# Side-chain swaps in a nanobody against a bacterial DUF493 domain-containing protein

A phenylalanine on a helix marks this site on the target, a bacterial DUF493 domain-containing protein. Around it lie aliphatic side chains, glutamates and polar loop residues. The binder is a 121-residue nanobody (VHH). All structures here are predictions, and each verdict on binding is computed from the predicted interface rather than measured.

Target sequence: MSPSGKEETPLEFPLECHFRIIAEDLQNMHFVIETVLMELGVHDPLEQSNTSAKGKYISFSVSTSVESLDKLNKIDKELRLIQGVKMVL

Starting nanobody: QVQLVESGGGLVQAGGSLRLSCAASGYISSIKIMGWFRQAPGKEREGVAAMSLRLEPELYADSVKGRFTISRDKGKNTVYLQMDSLKPEDTATYYCAALIRDSSGRRYYHWGQGTQVTVSS

Here is the predicted structure of the unmutated complex.
């Protein structure tokens, strides 16, 4: 959930962003996502939600302050590129 | 076409130390994250430690914080895992790993063949 952008108001940085990551229930997914976040300079805690029924997805979330639109887009893109990640919101 | 070669495993008594090494070779120019995973018999493979090769931040599993240290040779794609204050529950096959991209840019870990660490009580 992005904290702005419903109207024509320009984004102002630094911006507190909340990323929700929906991924397959693969081994080590928490650790893998953490290491990609580390590569991106995001050191905020990665939270995991309870899993749904077997064979379904796991939800993760992280809130972090981003310094630019380029950084926001980079984080979003790199998270979506992780094998097993289905959605980034 | 990345090769990861682990070394340094062995048998050690509880409280002892071991140092694992991993050398990456082949097509390694895009590797930015390397790390270590382990798998004990009957358990799932778990992440142990990882580091950025460019930015120097490190990540550790809670179970090894303060006891294990990941490090690297500057200018090389070689990482080490210094394991101190070893416990029997650290017994596992330890795998070197590199976070790589496939042809579509997708990120995943490529694994080495593993090295056995056995900690006797």
């Amino acid at each position: 959930m992005s904290p702005s952008g419903k109207e024509e108001t320009p984004l102002e940085f630094p911006l507190e962003c909340h990323f929700r990551i929906i991924a397959e229930d693969l081994q080590n997914m928490h650790f893998v996502i953490e290491t990609v976040l580390m590569e991106l300079g995001v050191h905020d805690p990665l939270e995991q939600s309870n899993t749904s029924a077997k064979g379904k997805y796991i939800s993760f979330s992280v809130s972090t302050s981003v310094e630019s639109l380029d950084k926001l887009n980079k984080i979003d893109k790199e998270l979506r590129l992780i094998q097993g990640v289905k959605m980034v919101l | 076409q990345v090769q990861l070669v682990e070394s340094g495993g062995g048998l050690v008594q509880a409280g002892g130390s071991l140092r694992l090494s991993c050398a990456a070779s082949g097509y390694i120019s895009s590797i930015k994250i390397m790390g270590w995973f382990r798998q004990a018999p009957g358990k799932e493979r778990e992440g142990v430690a990882a580091m950025s090769l460019r930015l120097e931040p490190e990540l550790y599993a809670d179970s090894v914080k303060g006891r294990f240290t990941i490090s690297r040779d500057k200018g090389k794609n070689t990482v080490y895992l210094q394991m101190d204050s070893l416990k029997p529950e650290d017994t596992a096959t330890y795998y070197c790993a590199a976070l790589i991209r496939d042809s579509s840019g997708r990120r995943y870990y490529h694994w080495g063949q593993g090295t056995q660490v056995t900690v006797s009580s």

Residues are numbered sequentially along each chain, with no antibody numbering scheme. Each design makes one swap in the baseline, the best nanobody up to that point, and is compared with it.

## 1. K32H in CDR1

Binder K32 rests against E39 on the target helix. With histidine in its place, the modelled interface is essentially unchanged. H32 keeps the contact and adds a hydrogen bond to E39, which may merely compensate for the loss of lysine's positive charge near the glutamate. The baseline keeps K32.

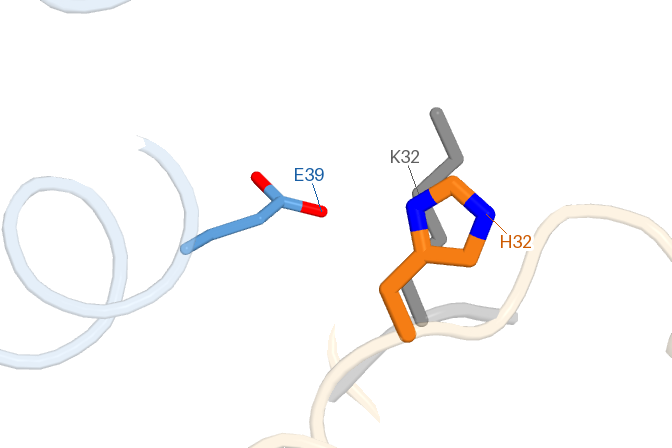
The K32H swap beside target E39, with the old side chain in gray, the new one in orange and target residues in blue. These views use one predicted model apiece and draw its polar contacts as dashes; the text counts only contacts that most of the models share.

## 2. L99I in CDR3

Binder L99 only grazes target T35 and V36. The isoleucine design is far less likely to bind, by the model, and is dropped. No reliable binding arrangement emerges for it. Such light contacts do not explain so large a loss, but branching at the beta carbon may disturb the base of CDR3.

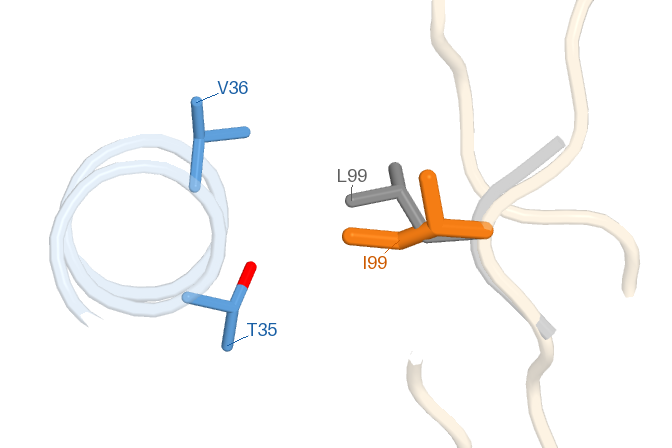
The L99I swap with target T35 and V36.

## 3. L99V in CDR3

Valine, a smaller aliphatic residue, replaces the same leucine at the edge of target T35 and V36. The modelled interface deteriorates sharply, and the nanobody cannot be placed with confidence. Valine and isoleucine are both beta-branched, which suggests that leucine's shape matters here and that hydrophobicity alone is insufficient. L99 stays.

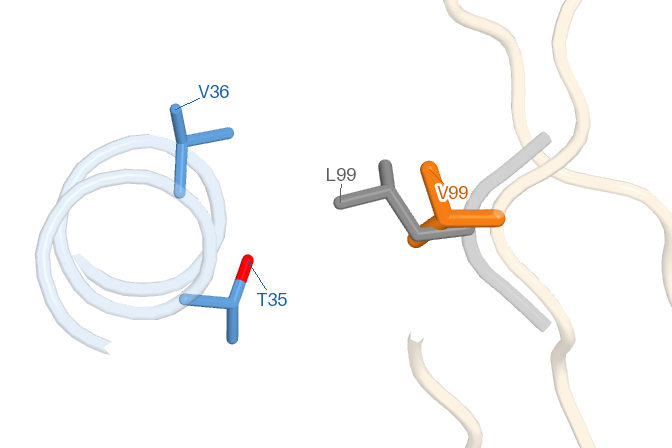
The L99V swap with target T35 and V36.

## 4. S104G in CDR3

Binder S104 makes glancing contact with target L81. The glycine design is about as likely to bind as the baseline, by the model. G104 still brushes L81, while framework E44 loses contact with target Q27. The serine side chain appears to contribute little, and the swap is not carried forward.

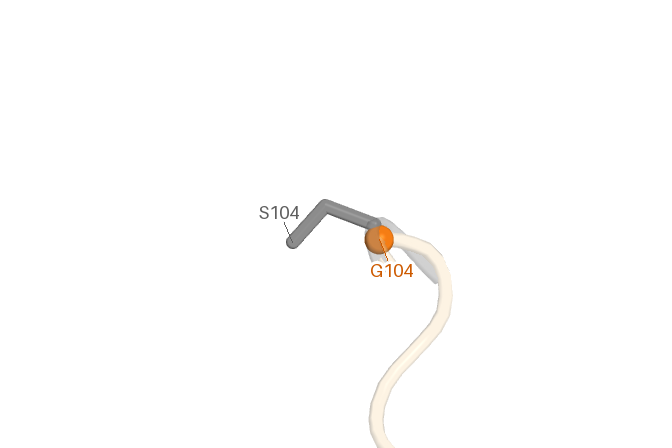
The S104G swap, with no target residue near enough to be drawn.

## 5. R107L in CDR3

Binder R107 forms salt bridges with target E39 and E78, lies against L81, and makes backbone-to-backbone hydrogen bonds with L81 and Q83. With leucine here, the modelled interface improves, and this design becomes the baseline.

L107 gives up the salt bridges but keeps the backbone bonds and nestles against target V36, L81 and I82. Elsewhere, binder S52 gains a hydrogen bond to target E39, and binder I33 trades contact with target M38 for T35. Covering this nonpolar patch probably outweighs the charge pairs, which are often worth little when exposed to water.

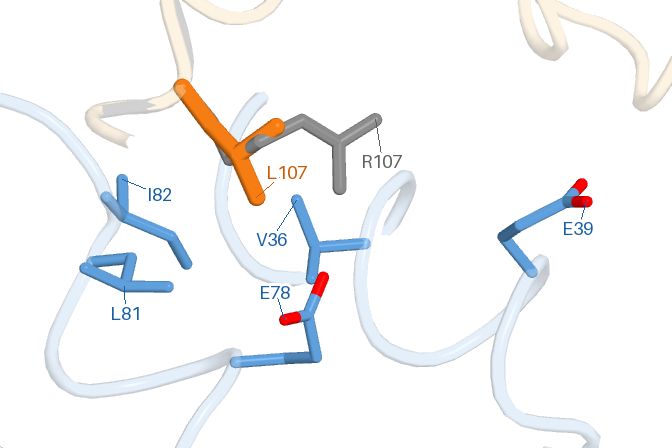
The R107L swap among target V36, E39, E78, L81 and I82.

## 6. Y109R in CDR3

Binder Y109 leans on target V32 and hydrogen-bonds to T35. Arginine makes the nanobody much less likely to bind, by the model, and no dependable complex is predicted. Tyrosine offers a flat ring for the valine and a hydroxyl for the threonine, a pairing that a flexible, charged chain probably cannot reproduce. Y109 is retained.

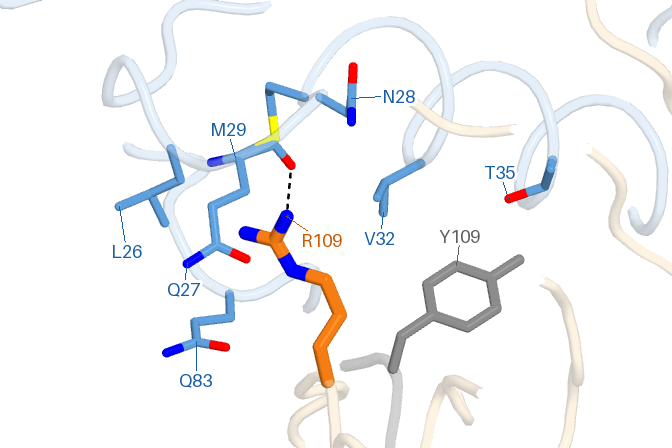
The Y109R swap with nearby target residues, including N28, V32, T35 and Q83.

## 7. R54G in CDR2

Binder R54 has only marginal contact with target E39. Removing the side chain leaves the modelled interface at about the same level. G54 makes no consistent contact with the target, so the arginine seems dispensable despite the acidic residue nearby. The baseline is unchanged.

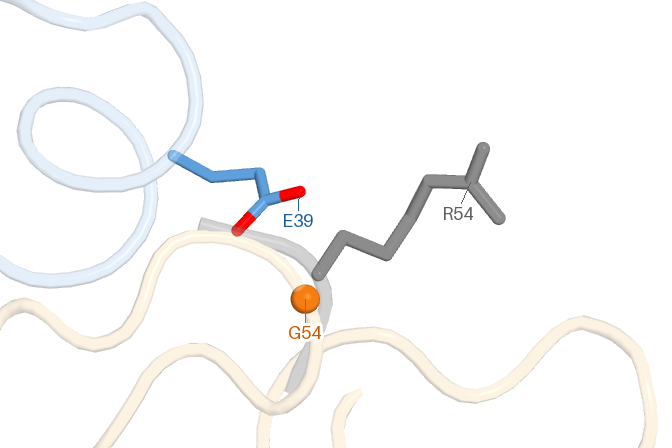
The R54G swap near target E39.

## 8. A50S in CDR2

The methyl group of binder A50 meets the ring of target F31. When serine replaces it, the modelled interface deteriorates severely, and the swap is discarded. The prediction yields no trustworthy placement. A likely reason is that a hydroxyl pressed against the phenyl ring must shed water without gaining a good hydrogen-bond partner.

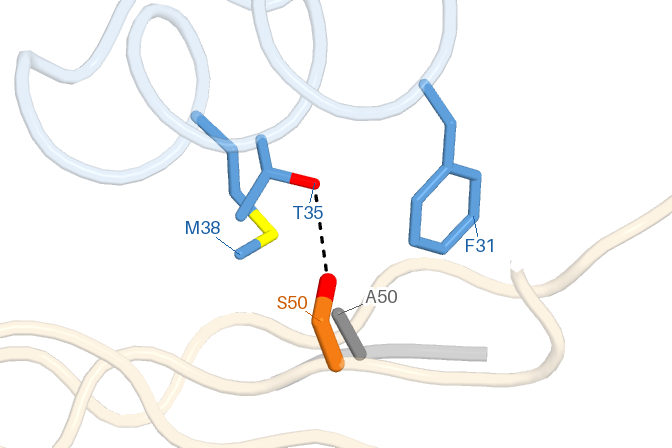
The A50S swap with target F31, T35 and M38.

## 9. Y108A in CDR3

Binder Y108 lies against Q83 in a target loop. By the model, the alanine design is less likely to bind. A108 still reaches Q83, and binder I33 regains contact with target M38, so the contacts alone do not explain the decline. The ring may cover the glutamine more fully or help to shape CDR3. Y108 stays.

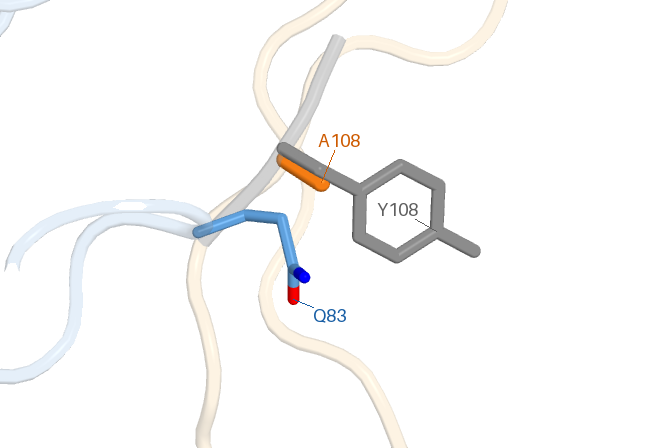
The Y108A swap beside target Q83.

## 10. E58A in CDR2

Binder E58 skims target M38. The modelled interface holds steady with alanine at this position. A58 touches M38 just as lightly, and neighbouring P57 loses contact with target H43. The carboxylate apparently has little role in recognition, and the baseline keeps E58.

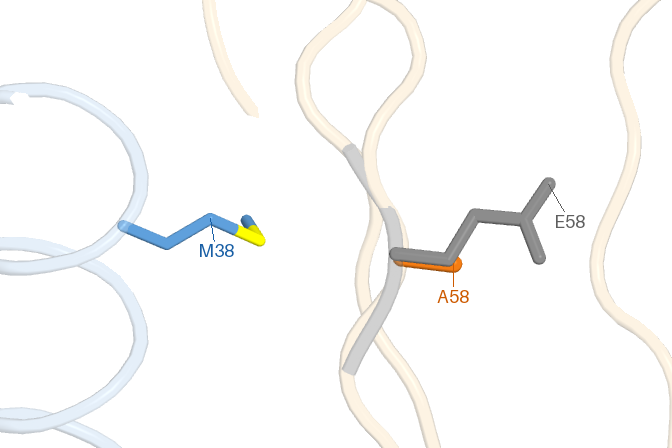
The E58A swap near target M38.

## 11. P57W in CDR2

Binder P57 sits against target M38 and H43. The tryptophan design is more likely to bind, by the model, and becomes the baseline, which now carries R107L+P57W.

W57 spreads across target T35, M38 and E39 and hydrogen-bonds to E39. Binder F37 gains contact with target V32, and binder L55 with E39, while binder K32 leaves E39 and L107 leaves V36. The indole probably suits this mixed surface because it covers a broad stretch of helix and also offers an NH to the carboxylate.

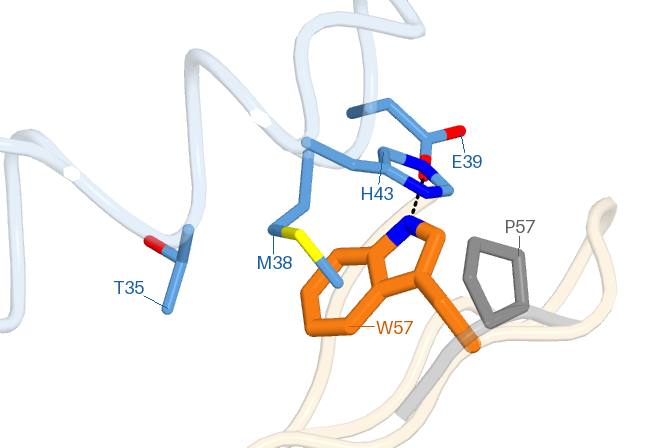
The P57W swap with target T35, M38, E39 and H43.

## 12. S52R in CDR2

Binder S52 hydrogen-bonds to target E39. With arginine here, the modelled interface deteriorates by a wide margin, and the swap is rejected.

R52 lies against target M38 and E39 and bonds to the E39 backbone, while binder K32 gains a salt bridge to E39. However, binder I33 and W57 lose contact with target T35, and L55 loses E39. The long side chain seems to push its neighbours out of place, at a cost that the new charge pair does not recover.

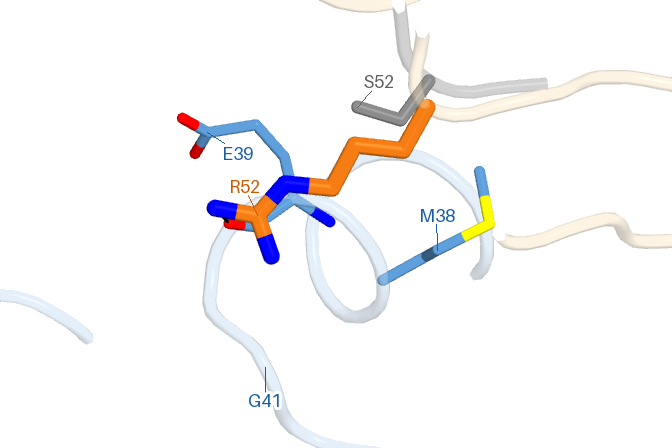
The S52R swap with target M38, E39 and G41.

## 13. S52I in CDR2

Isoleucine replaces the same serine, the hydrogen-bond partner of target E39. This design is less likely to bind, by the model, and S52 stays.

I52 contacts target M38 and E39 but has no side-chain donor. Binder W57 loses both its bond to E39 and its contact with T35, reaching target H43 instead, and L55 also leaves E39. As with arginine, added bulk appears to dislodge the tryptophan.

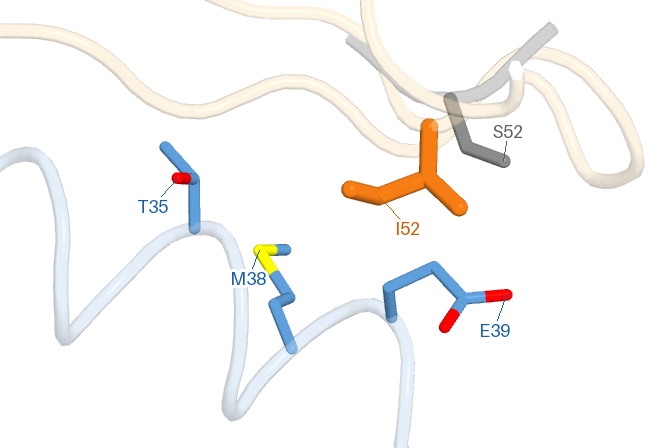
The S52I swap with target T35, M38 and E39.

## 14. L55M in CDR2

Binder L55 rests on target E39. Methionine makes no appreciable difference to the modelled interface. M55 keeps the same contact, which suggests that a flexible nonpolar chain serves as well as a branched one. The baseline keeps leucine.

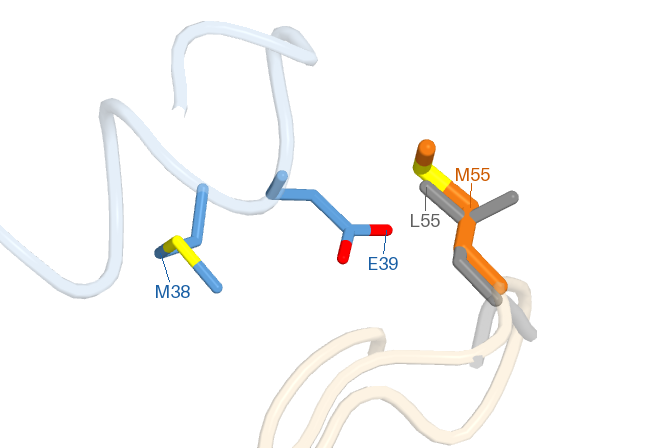
The L55M swap with target M38 and E39.

## 15. S52N in CDR2

Asparagine replaces the serine hydroxyl that bonds to target E39 with an amide. By the model, binding is about as likely as before, and the swap is not adopted.

N52 preserves the hydrogen bond. Binder L55 loses contact with E39, and L107 trades target L81 for V36. Taken with arginine and isoleucine, this result suggests that position 52 needs a compact polar side chain.

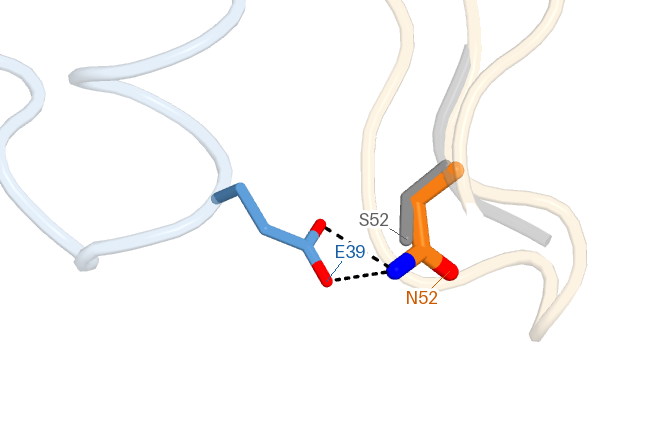
The S52N swap beside target E39.

## 16. L55F in CDR2

Phenylalanine replaces the binder leucine that lies against target E39. The modelled interface neither improves nor deteriorates appreciably. F55 contacts the same glutamate and finds no new partner, so the position seems to have room for varied nonpolar shapes without rewarding size. L55 remains.

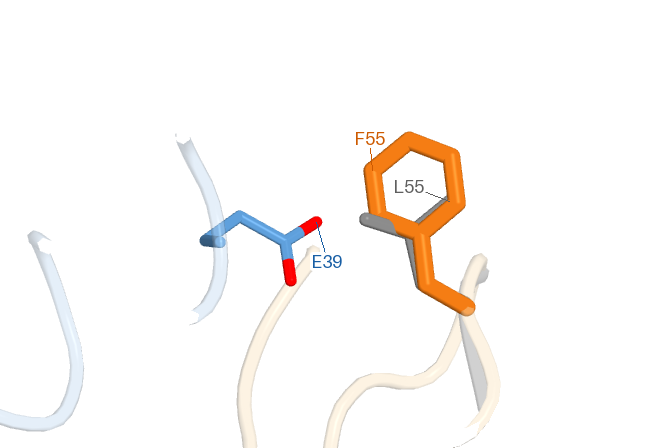
The L55F swap beside target E39.

## 17. A50V in CDR2

Valine enlarges binder A50, which touches target F31. The result is a nanobody less likely to bind, by the model, and the baseline stands.

V50 still meets F31, but binder F37 loses contact with target V32, L59 with T35, and L107 with L81. The extra methyl groups may wedge the surfaces apart. Together with the serine result, this points to a space that is both tight and nonpolar.

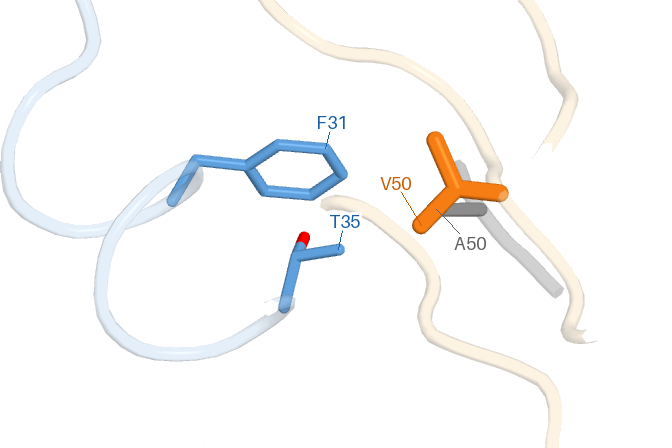
The A50V swap with target F31 and T35.

## The resulting nanobody

The best design overall is R107L+P57W. It is far more likely to bind than the starting nanobody, by the model, and its interface is predicted with confidence.

Final sequence: QVQLVESGGGLVQAGGSLRLSCAASGYISSIKIMGWFRQAPGKEREGVAAMSLRLEWELYADSVKGRFTISRDKGKNTVYLQMDSLKPEDTATYYCAALIRDSSGRLYYHWGQGTQVTVSS

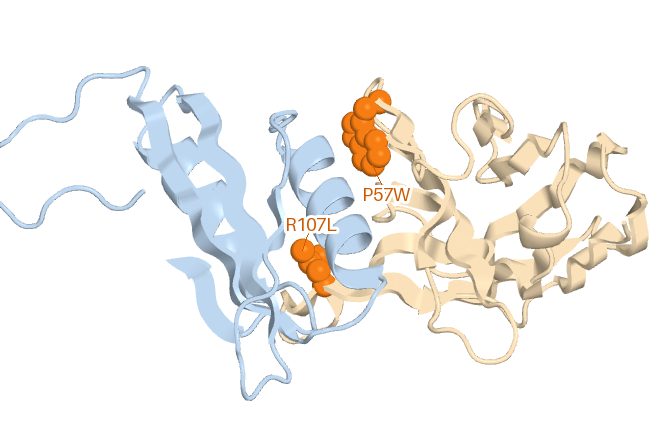
The whole final complex, with the target in pale blue, the binder in pale orange and the side chains that differ from the start as orange spheres.

## What the target favors

The predictions favor close, largely nonpolar coverage of the target helix from F31 to E39. Target F31 is met by binder F37, L59 and A50, and position 50 does best with alanine. Tyrosine at binder 109 serves target V32 and T35. Tryptophan at 57 spans T35, M38 and E39, alongside a compact hydrogen-bond donor, serine or asparagine, at 52.

At target L81, I82 and Q83, the predictions favor backbone pairing with CDR3, leucine over arginine at binder 107, and tyrosine over alanine at 108. A salt bridge from binder R101 to target E78 persists, although no swap tests it. Leucine is preferred at 99 despite its light contact, while binder positions 32, 54, 55, 58 and 104 tolerate the swaps tried.

The changes to avoid are a hydroxyl or extra bulk at binder 50, bulky side chains at 52, beta-branching at 99 and arginine at 109. Despite the glutamates at this site, the predictions favor a close fit over additional positive charge.